An arginine on a β-strand, with an aspartate and a tyrosine nearby, marks the antibody-facing surface of the target, a DUF952 domain-containing protein from Lysobacter. The binder is an antibody Fv made of heavy-chain (HC) and light-chain (LC) variable domains. All structures and binding outcomes described here are computed, and none is measured.

Target sequence: MSSIDRDAAPEHGAATVSGADERKPAARAEFAGTHPRPDTIFHFATPADWQRAQASGAYAPDGWTREGFVHCATLAQLDGVIERHQRGRGALLRLSIDAAALGAALRYDWSERSGDYFPHVYAPIPLDAVRAVEPFAAPP

Starting Fv: VH: QVQLVQSGAEVKKPGASVKVSCKASGYTFTDYIMHWVRQAPGQGLEWMGYILAGLSFVKYNEKFRGKATMTSDTSASTAYMELSSLRSDDTAVYYCARESLTSAAFDYWGQGTTVTVSS VL: DIVMTQSPSTLSASVGDRVTITCKASQDVEFHVAWYQQKPGKAPKLLISDATNLESGVPSRFSGSGSGTEFTLTISSLQPDDFATYFCQQDHSFPWTFGQGTKLEIK

Predicted structure:
């Protein structure tokens, strides 16, 4: 499929999964053009990681340098992220992050396992990009 | 029209330092990530790291931590890479390259700066 | 580090031939692979991003395919301008790494 030929390419004659799995977007910009980027993205932080960010002026979870980016989610993605990744983590803080403040550090990367684009932040998140911090009790 | 113009070739002795510049034009410098890539003579390409000037953030390939120092001058739309304690195996062509906003691929490259370290 | 292994290292072909270059990743990199063309004394030029996405201004005879650990760059009908060295690169996990290159020579 060319950059404009999204409608003619997804010919799935066999069993397919609906939504993003039916037609893999060709590029991150094509995804953004068909899926509005929300103004706010979210991250679940431990209190310890958030406290460390207060001292340093920017937030990143402990160990983030191994991957080189901070995992975030859109509002629509939160239920799935909670179910897959947050169970059993106890008392957390949900960070509401201003996407515009992140500039080129914010990229949407395709996840084959989730069948969707997820916001990844390729730098520590400046504290002034965090608009709200809310207690969150992770489900068991 | 996007253009990355690098400083000219350098010949250095072992133990010296060199600072390569990469001046960007045709786009907003602080909106993009700038990478550095080296190519030793007859060899492939090796990623060195990147600078995100808009957030004053640098990520190094750990192989080059301590060897390379990446900085920028936002008012001049220029990225810099300094190589310290030069050795003969630092002889290479050094490229700056802009990361695409639509992928992690490098859509524009500087012309390259040849650094030759000879005794 | 993820090792990107290209094959073949050198390929001789004639104008009009169909050419295939492969790139194998040592780990699953999903679709996070780019392909570059480099001519002697010149900087690399982006051809393909995200395994399959043809960069604007690149001739349609170039195409990319693959996911996971195996990737292919195909030139459907070789032109004189296509004799160059080709590199794959993964952008899945830091550090970003390149394949060793495939030199495409005139037969």
């Amino acid at each position: 499929m060319s950059s404009i030929d999204r409608d003619a390419a997804p010919e799935h004659g066999a069993a397919t999964v609906s939504g993003a799995d039916e037609r893999k977007p060709a590029a991150r910009a094509e995804f953004a053009g068909t899926h509005p980027r929300p103004d706010t993205i979210f991250h679940f932080a431990t209190p310890a990681d958030w406290q460390r960010a207060q001292a340093s002026g920017a937030y990143a979870p402990d160990g983030w340098t191994r991957e080189g980016f901070v995992h975030c989610a859109t509002l629509a993605q939160l239920d799935g992220v909670i179910e897959r990744h947050q169970r059993g983590r106890g008392a957390l803080l949900r960070l509401s992050i201003d996407a515009a403040a992140l500039g080129a550090a914010l990229r949407y990367d395709w996840s084959e396992r989730s069948g969707d684009y997820f916001p990844h932040v390729y730098a520590p998140i400046p504290l002034d990009a965090v608009r709200a911090v809310e207690p969150f009790a992770a489900p068991p | 029209q996007v253009q990355l113009v690098q400083s000219g070739a350098e010949v250095k002795k072992p133990g010296a330092s060199v600072k390569v510049s990469c001046k960007a034009s045709g786009y907003t410098f602080t909106d993009y990530i700038m990478h550095w890539v080296r190519q030793a003579p007859g060899q492939g390409l090796e990623w060195m790291g990147y600078i995100l000037a808009g957030l004053s953030f640098v990520k190094y390939n750990e192989k080059f931590r301590g060897k390379a120092t990446m900085t920028s001058d936002t008012s001049a739309s220029t990225a810099y890479m300094e190589l310290s304690s030069l050795r003969s195996d630092d002889t290479a062509v050094y490229y700056c390259a802009r990361e695409s906003l639509t992928s992690a691929a490098f859509d524009y490259w500087g012309q390259g700066t040849t650094v030759t370290v000879s005794s | 580090d993820i090792v990107m292994t290209q094959s073949p290292s050198t390929l001789s072909a004639s104008v009009g031939d169909r050419v295939t270059i492969t790139c194998k990743a040592s780990q699953d990199v999903e679709f996070h692979v780019a392909w570059y063309q480099q001519k002697p004394g010149k900087a690399p030029k982006l051809l393909i991003s995200d395994a399959t996405n043809l960069e604007s201004g690149v001739p349609s005879r170039f195409s990319g395919s693959g996911s996971g650990t195996e990737f292919t760059l195909t030139i459907s009908s070789l032109q004189p301008d296509d004799f160059a060295t080709y590199f794959c690169q993964q952008d899945h996990s830091f550090p970003w790494t390149f394949g060793q290159g495939t030199k495409l020579e005139i037969k």

Numbering runs sequentially along each chain rather than by an antibody scheme. Each step mutates the parent sequence, the best design up to that point, and is compared with it.

## Step 1: HC F57S

HC Phe57, in CDR-H2, rests against target Trp64, Ala123 and Pro124. For F57S, the predicted binding verdict is strongly unfavorable. The variant cannot be placed reliably on the target, probably because a small polar serine leaves this hydrophobic patch uncovered.

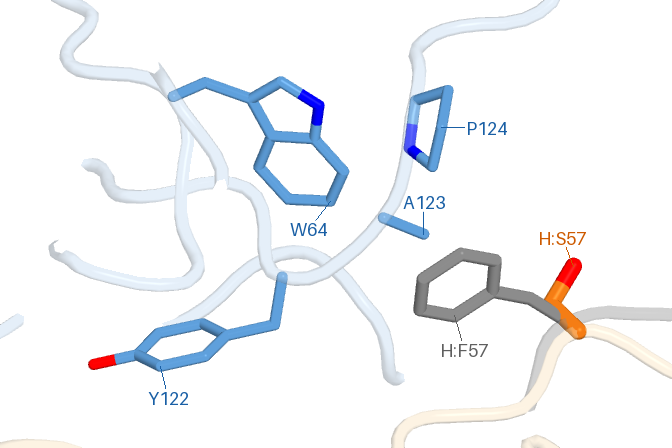
HC F57S laid onto the parent pose near target Trp64, Tyr122, Ala123 and Pro124, with the old side chain gray, the new one orange and target residues blue. In every panel, a dashed line is a polar contact in that particular model; the text goes by what most predictions agree on, which may be fewer bonds.

## Step 2: LC H32R

LC His32, in CDR-L1, only grazes target Arg28. With H32R, predicted affinity rises, and the mutation enters the parent sequence. The arginine lies against target Asp109 and forms a salt bridge with it, while LC Asp50 gains packing against target Arg28. These gains appear to outweigh repulsion from nearby target Arg6, Arg28 and Arg107.

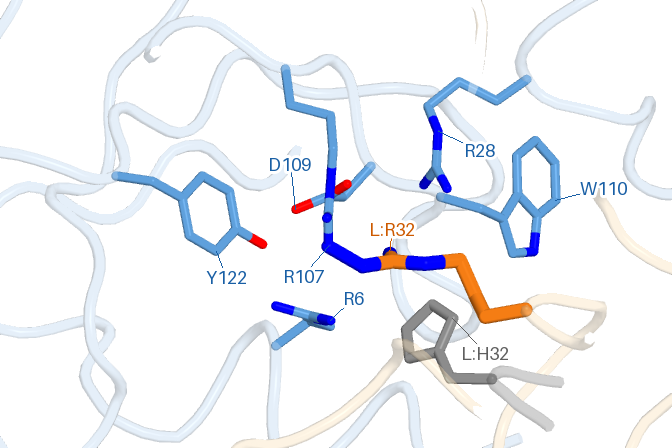
LC H32R with target Arg6, Arg28, Arg107 and Asp109.

## Step 3: HC F57V

F57V replaces the HC ring that covers target Trp64, Ala123 and Pro124. In the prediction, this mutant looks like a large step backward. No dependable pose emerges. Since valine is nonpolar yet fares as serine does, the patch likely needs the reach and flat face of the ring.

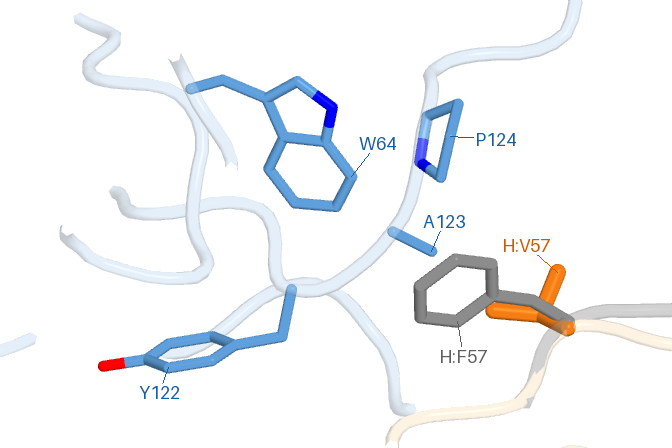
HC F57V laid onto the parent pose beside target Trp64, Ala123 and Pro124.

## Step 4: HC L52D

HC Leu52, in CDR-H2, contacts target Ala104 and Ala105. Once L52D is introduced, the Fv is predicted to become a much weaker binder. Its placement is uncertain, plausibly because burying a carboxylate against two alanines strips away water without supplying a countercharge.

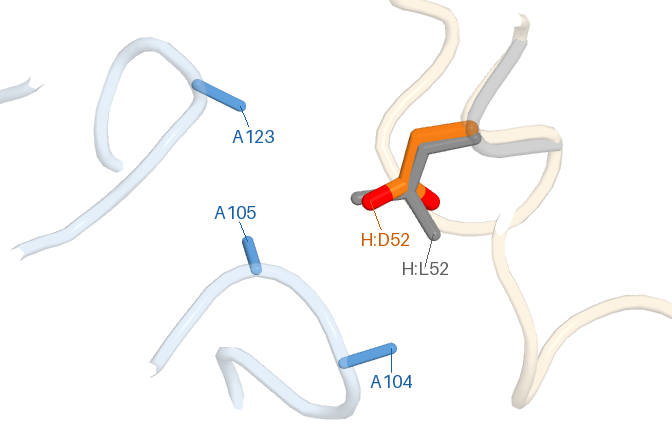
HC L52D laid onto the parent pose beside target Ala104, Ala105 and Ala123.

## Step 5: HC A104K

HC Ala104, in CDR-H3, makes marginal contact with target Arg28 and Arg107. The computed verdict on A104K is strongly unfavorable. There is no trustworthy pose to interpret, but a long cationic side chain here may be repelled by both arginines.

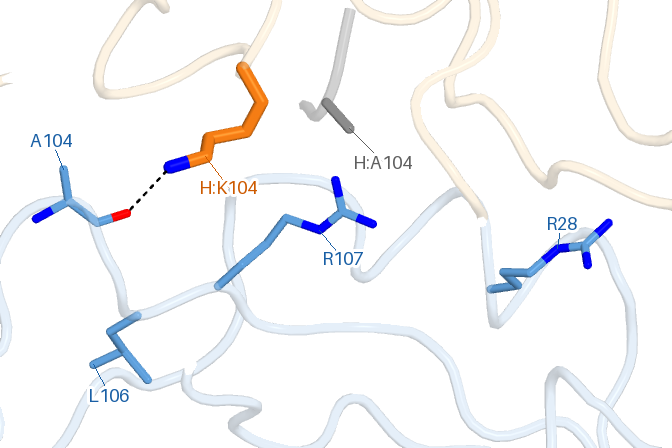
HC A104K with target Arg28, Ala104, Leu106 and Arg107.

## Step 6: LC D50N

LC Asp50, in CDR-L2, sits against target Ala27 and Arg28, making a salt bridge to the arginine and a hydrogen bond to its backbone. With D50N, modelled affinity holds steady, and the parent sequence is retained. The asparagine has no persistent contact, and the pose shifts. LC Phe31 leaves target Pro25, and LC Arg32 loses its salt bridge but also moves away from target Arg28. Relief of that repulsion may offset some of the losses.

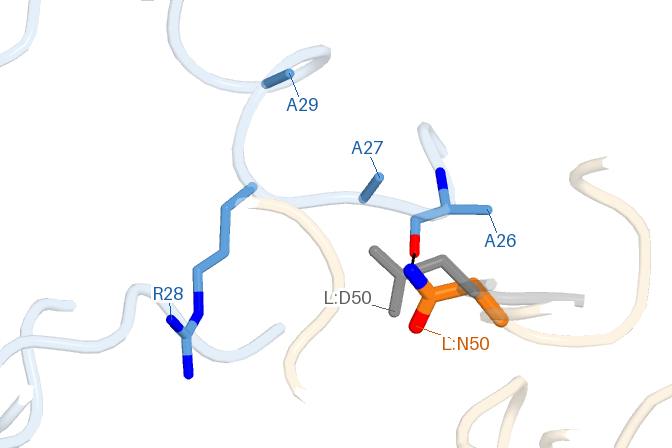
LC D50N with target Ala26, Ala27, Arg28 and Ala29.

## Step 7: HC L101F

HC Leu101, in CDR-H3, leans on target Ala104. The L101F mutant looks like a major setback for predicted binding. The complex has no well-defined arrangement, perhaps because a rigid ring does not fit the space that leucine occupies.

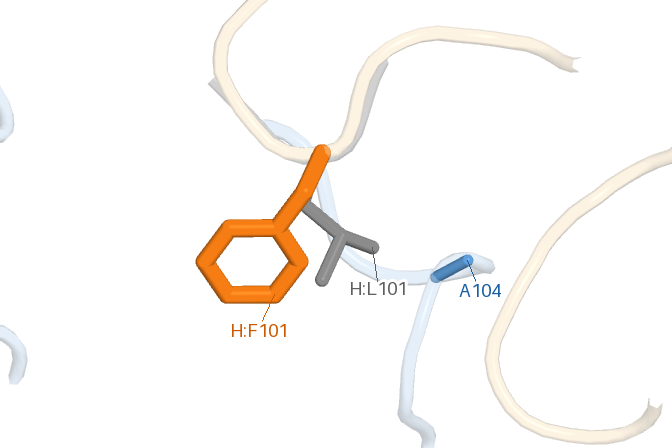
HC L101F laid onto the parent pose beside target Ala104.

## Step 8: LC E30F

LC Glu30, in CDR-L1, brushes target Trp110 and Glu112. Once E30F is introduced, binding is predicted to be neither tighter nor weaker, so the glutamate stays. The ring meets target Glu112, while LC Asp50 loses its packing against target Arg28, and the two changes may cancel.

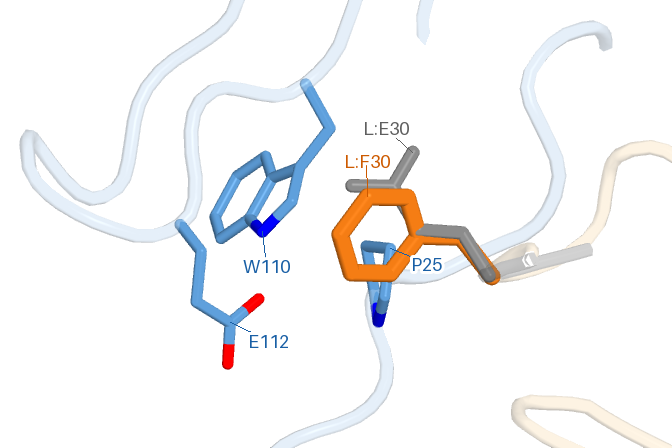
LC E30F, with the parent laid onto the new pose, near target Pro25, Trp110 and Glu112.

## Step 9: LC F31V

LC Phe31, in CDR-L1, nestles among target Pro25, Ala27, Trp110 and Tyr117. For F31V, the predicted verdict is unfavorable. Valine only skims target Lys24, the pose shifts, and LC Asp50 loses its packing and salt bridge with target Arg28. The shorter side chain probably cannot span this nonpolar surface.

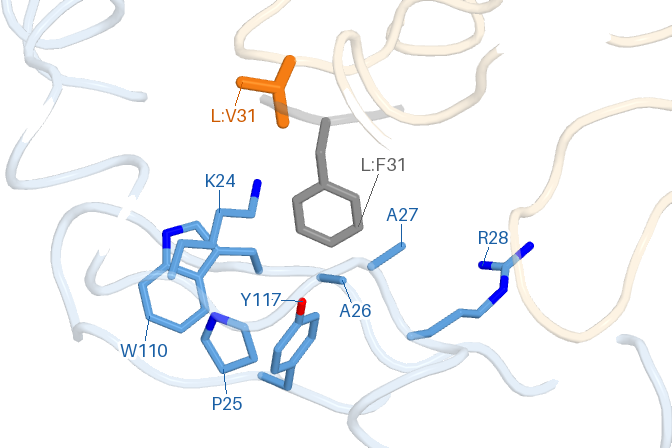
LC F31V with target Lys24, Pro25, Ala27, Trp110 and Tyr117.

## Step 10: HC G54N

HC Gly54, in CDR-H2, has no consistent contact with the target. When the binder is modified by G54N, its computed affinity rises, and the mutation is carried forward. The asparagine hydrogen-bonds to the backbone of target Leu102. This bond seems to more than repay the packing lost between HC Leu101 and target Ala104, and between LC Asp50 and target Arg28.

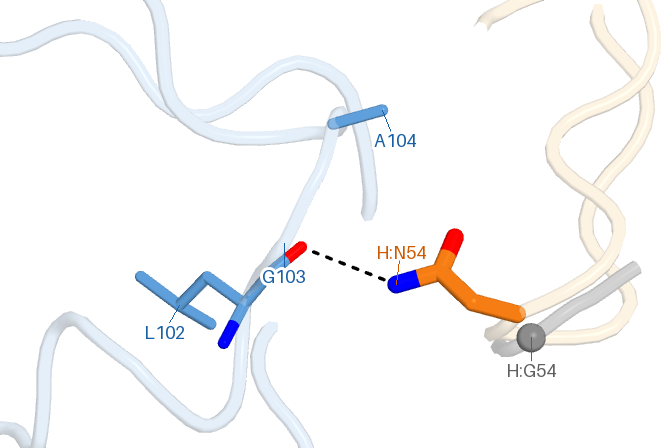
HC G54N with target Leu102, Gly103 and Ala104.

## Step 11: HC A104H

HC Ala104 still scarcely reaches target Arg28 and Arg107. The A104H mutant looks like a large improvement in predicted binding and becomes the parent sequence. Histidine fits against target Arg107, Asp109 and Tyr122, hydrogen-bonding to the last two. The backbones of HC Ser100, Leu101 and Ser103 gain hydrogen bonds to target Arg107, which is no longer close to LC Arg32. Unlike lysine, the flat, mostly neutral imidazole likely fills the site without repulsion and helps the loop gather around the target arginine.

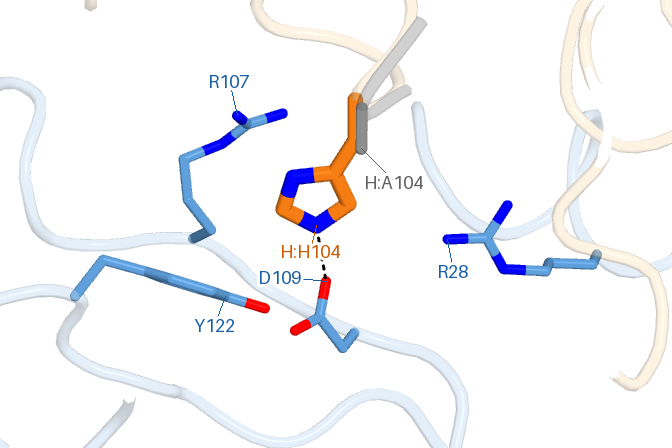
HC A104H with target Arg28, Arg107, Asp109 and Tyr122.

## Step 12: LC N53F

LC Asn53, in CDR-L2, lightly contacts target Pro25 and Ala26. Once N53F is introduced, the Fv is expected to bind about as well as before, and the mutation is not kept. The new ring settles on target Pro25 as LC Phe31 loses that contact, suggesting an exchange with no net gain.

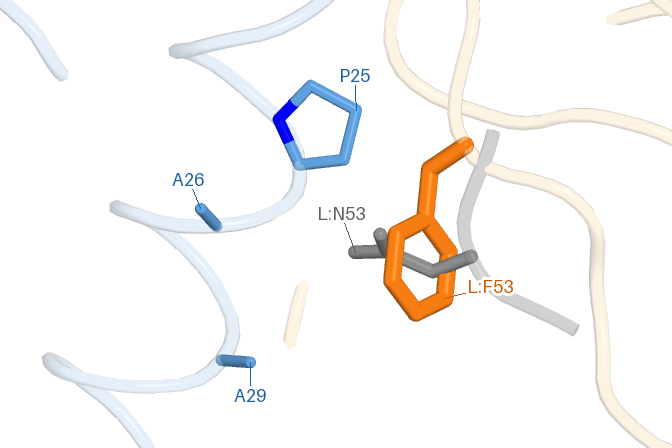
LC N53F with target Pro25, Ala26 and Ala29.

## Step 13: HC T102Y

HC Thr102, in CDR-H3, just reaches target Arg107. For T102Y, the computed verdict is neutral, leaving the parent sequence unchanged. Tyrosine lies against target Ala29, and LC Glu30 gains packing with target Glu112, but these contacts apparently add little.

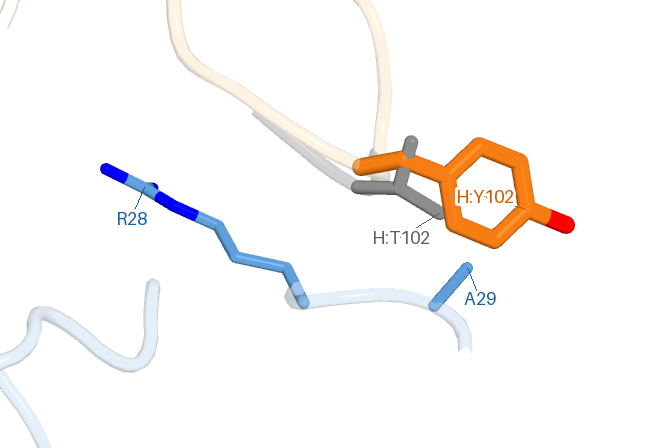
HC T102Y with target Arg28 and Ala29.

## Step 14: HC H104Q

HC His104 touches target Arg107 and both packs against and hydrogen-bonds to target Asp109 and Tyr122. With H104Q, predicted affinity falls sharply, so histidine remains. Glutamine hydrogen-bonds to target Arg28, Arg107 and Asp109 and lies against both arginines, but misses Tyr122. The pose shifts, the CDR-H3 backbone bonds to target Arg107 disappear, and LC Arg32 again approaches that like charge. A flexible amide apparently cannot organize the site as the ring does.

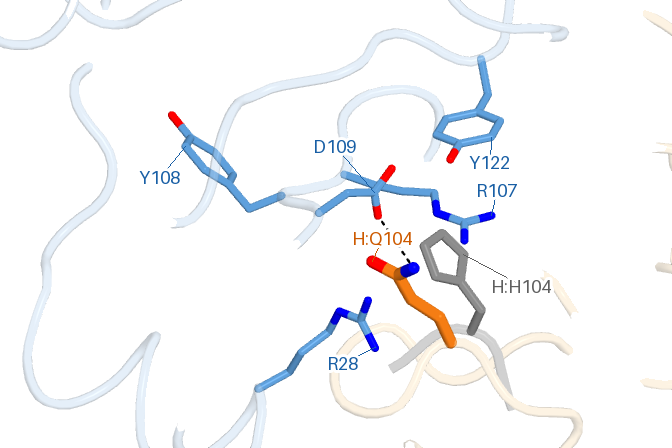
HC H104Q with target Arg28, Arg107, Asp109 and Tyr122.

## Step 15: LC R32K

In the current parent sequence, LC Arg32 has only glancing contact with target Asp109 and Tyr122. The R32K mutant looks equivalent in predicted binding and is not adopted. Lysine merely grazes target Trp110. With the earlier salt bridge already absent, either cation seems adequate.

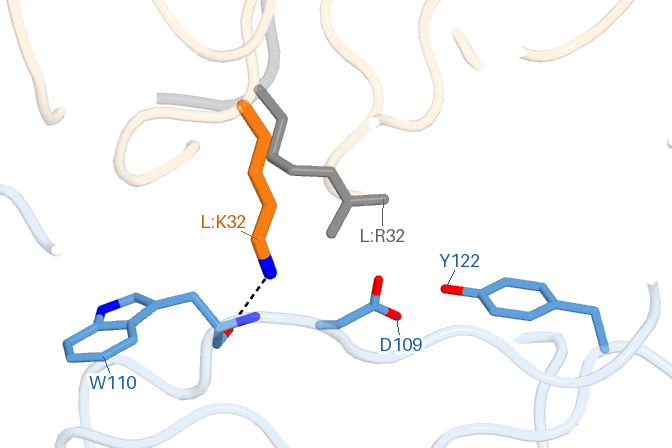
LC R32K with target Asp109, Trp110 and Tyr122.

## Step 16: LC F94T

LC Phe94, in CDR-L3, presses against target Gly68 and Tyr122. Once F94T is introduced, the modelled Fv becomes a far weaker binder. Threonine makes only faint contact with target Thr65 through Gly68, and LC Phe31 loses target Pro25. Glycine leaves its backbone open to a flat ring, and threonine is probably too short to bridge from there to the tyrosine.

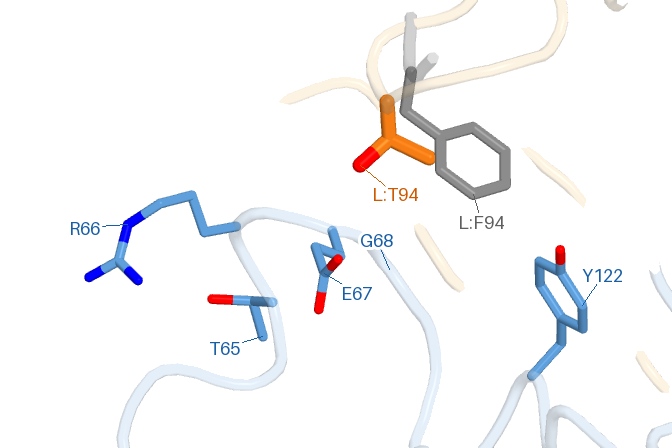
LC F94T with target Thr65, Arg66, Glu67, Gly68 and Tyr122.

## Step 17: LC D28L

LC Asp28, in CDR-L1, makes no lasting contact with the target. For D28L, the predicted verdict is neutral, and the aspartate is retained. Leucine also finds no stable partner, suggesting that this position lies outside the interface.

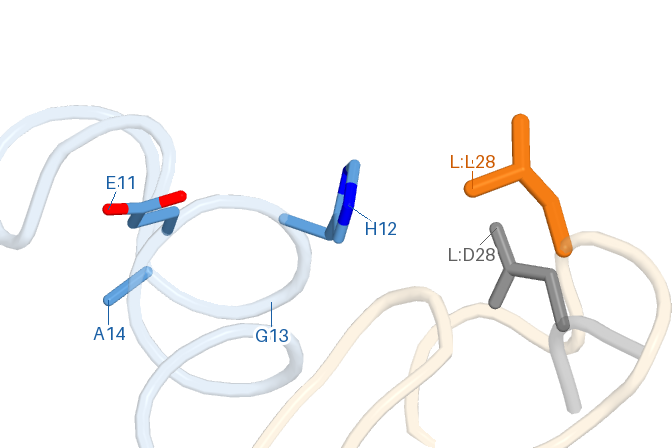
LC D28L with target Glu11, His12, Gly13 and Ala14.

## Best design and preferences of the target

The best design carries LC H32R and HC G54N/A104H. Its predicted binding is far better than that of the starting Fv, and its interface is modelled with confidence.

Final Fv: VH: QVQLVQSGAEVKKPGASVKVSCKASGYTFTDYIMHWVRQAPGQGLEWMGYILANLSFVKYNEKFRGKATMTSDTSASTAYMELSSLRSDDTAVYYCARESLTSHAFDYWGQGTTVTVSS VL: DIVMTQSPSTLSASVGDRVTITCKASQDVEFRVAWYQQKPGKAPKLLISDATNLESGVPSRFSGSGSGTEFTLTISSLQPDDFATYFCQQDHSFPWTFGQGTKLEIK

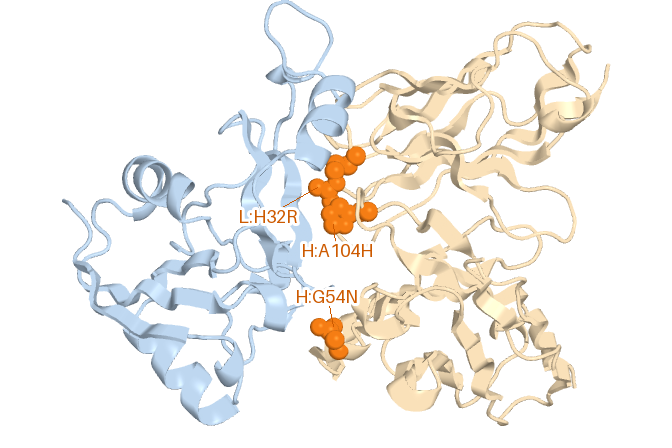
The final complex, with the target pale blue, the binder pale orange and side chains that differ from the start as orange spheres.

The predictions favor a polar center flanked by hydrophobic contacts. Histidine at HC 104 engages target Asp109 and Tyr122, while the CDR-H3 backbone and a salt bridge from HC Glu99 hold target Arg107. Asparagine at HC 54 adds a bond to the backbone of target Leu102. Aromatic rings are preferred at HC 57 for target Trp64, Ala123 and Pro124, at LC 94 for target Gly68 and Tyr122, and at LC 31 for target Pro25 and Trp110. Leucine at HC 52 suits target Ala104 and Ala105. At LC 32, arginine is favored over the original histidine, and lysine serves about equally in the final setting. HC Ile33, Tyr50, Leu55 and Glu99 contribute contacts, but their importance is untested.

The predictions disfavor shrinking the three aromatic anchors, or placing aspartate at HC 52, phenylalanine at HC 101, or lysine or glutamine at HC 104. They show little response to the bulkier or more hydrophobic residues tried at LC 28, 30 and 53 and HC 102, or to removing the salt bridge between LC Asp50 and target Arg28.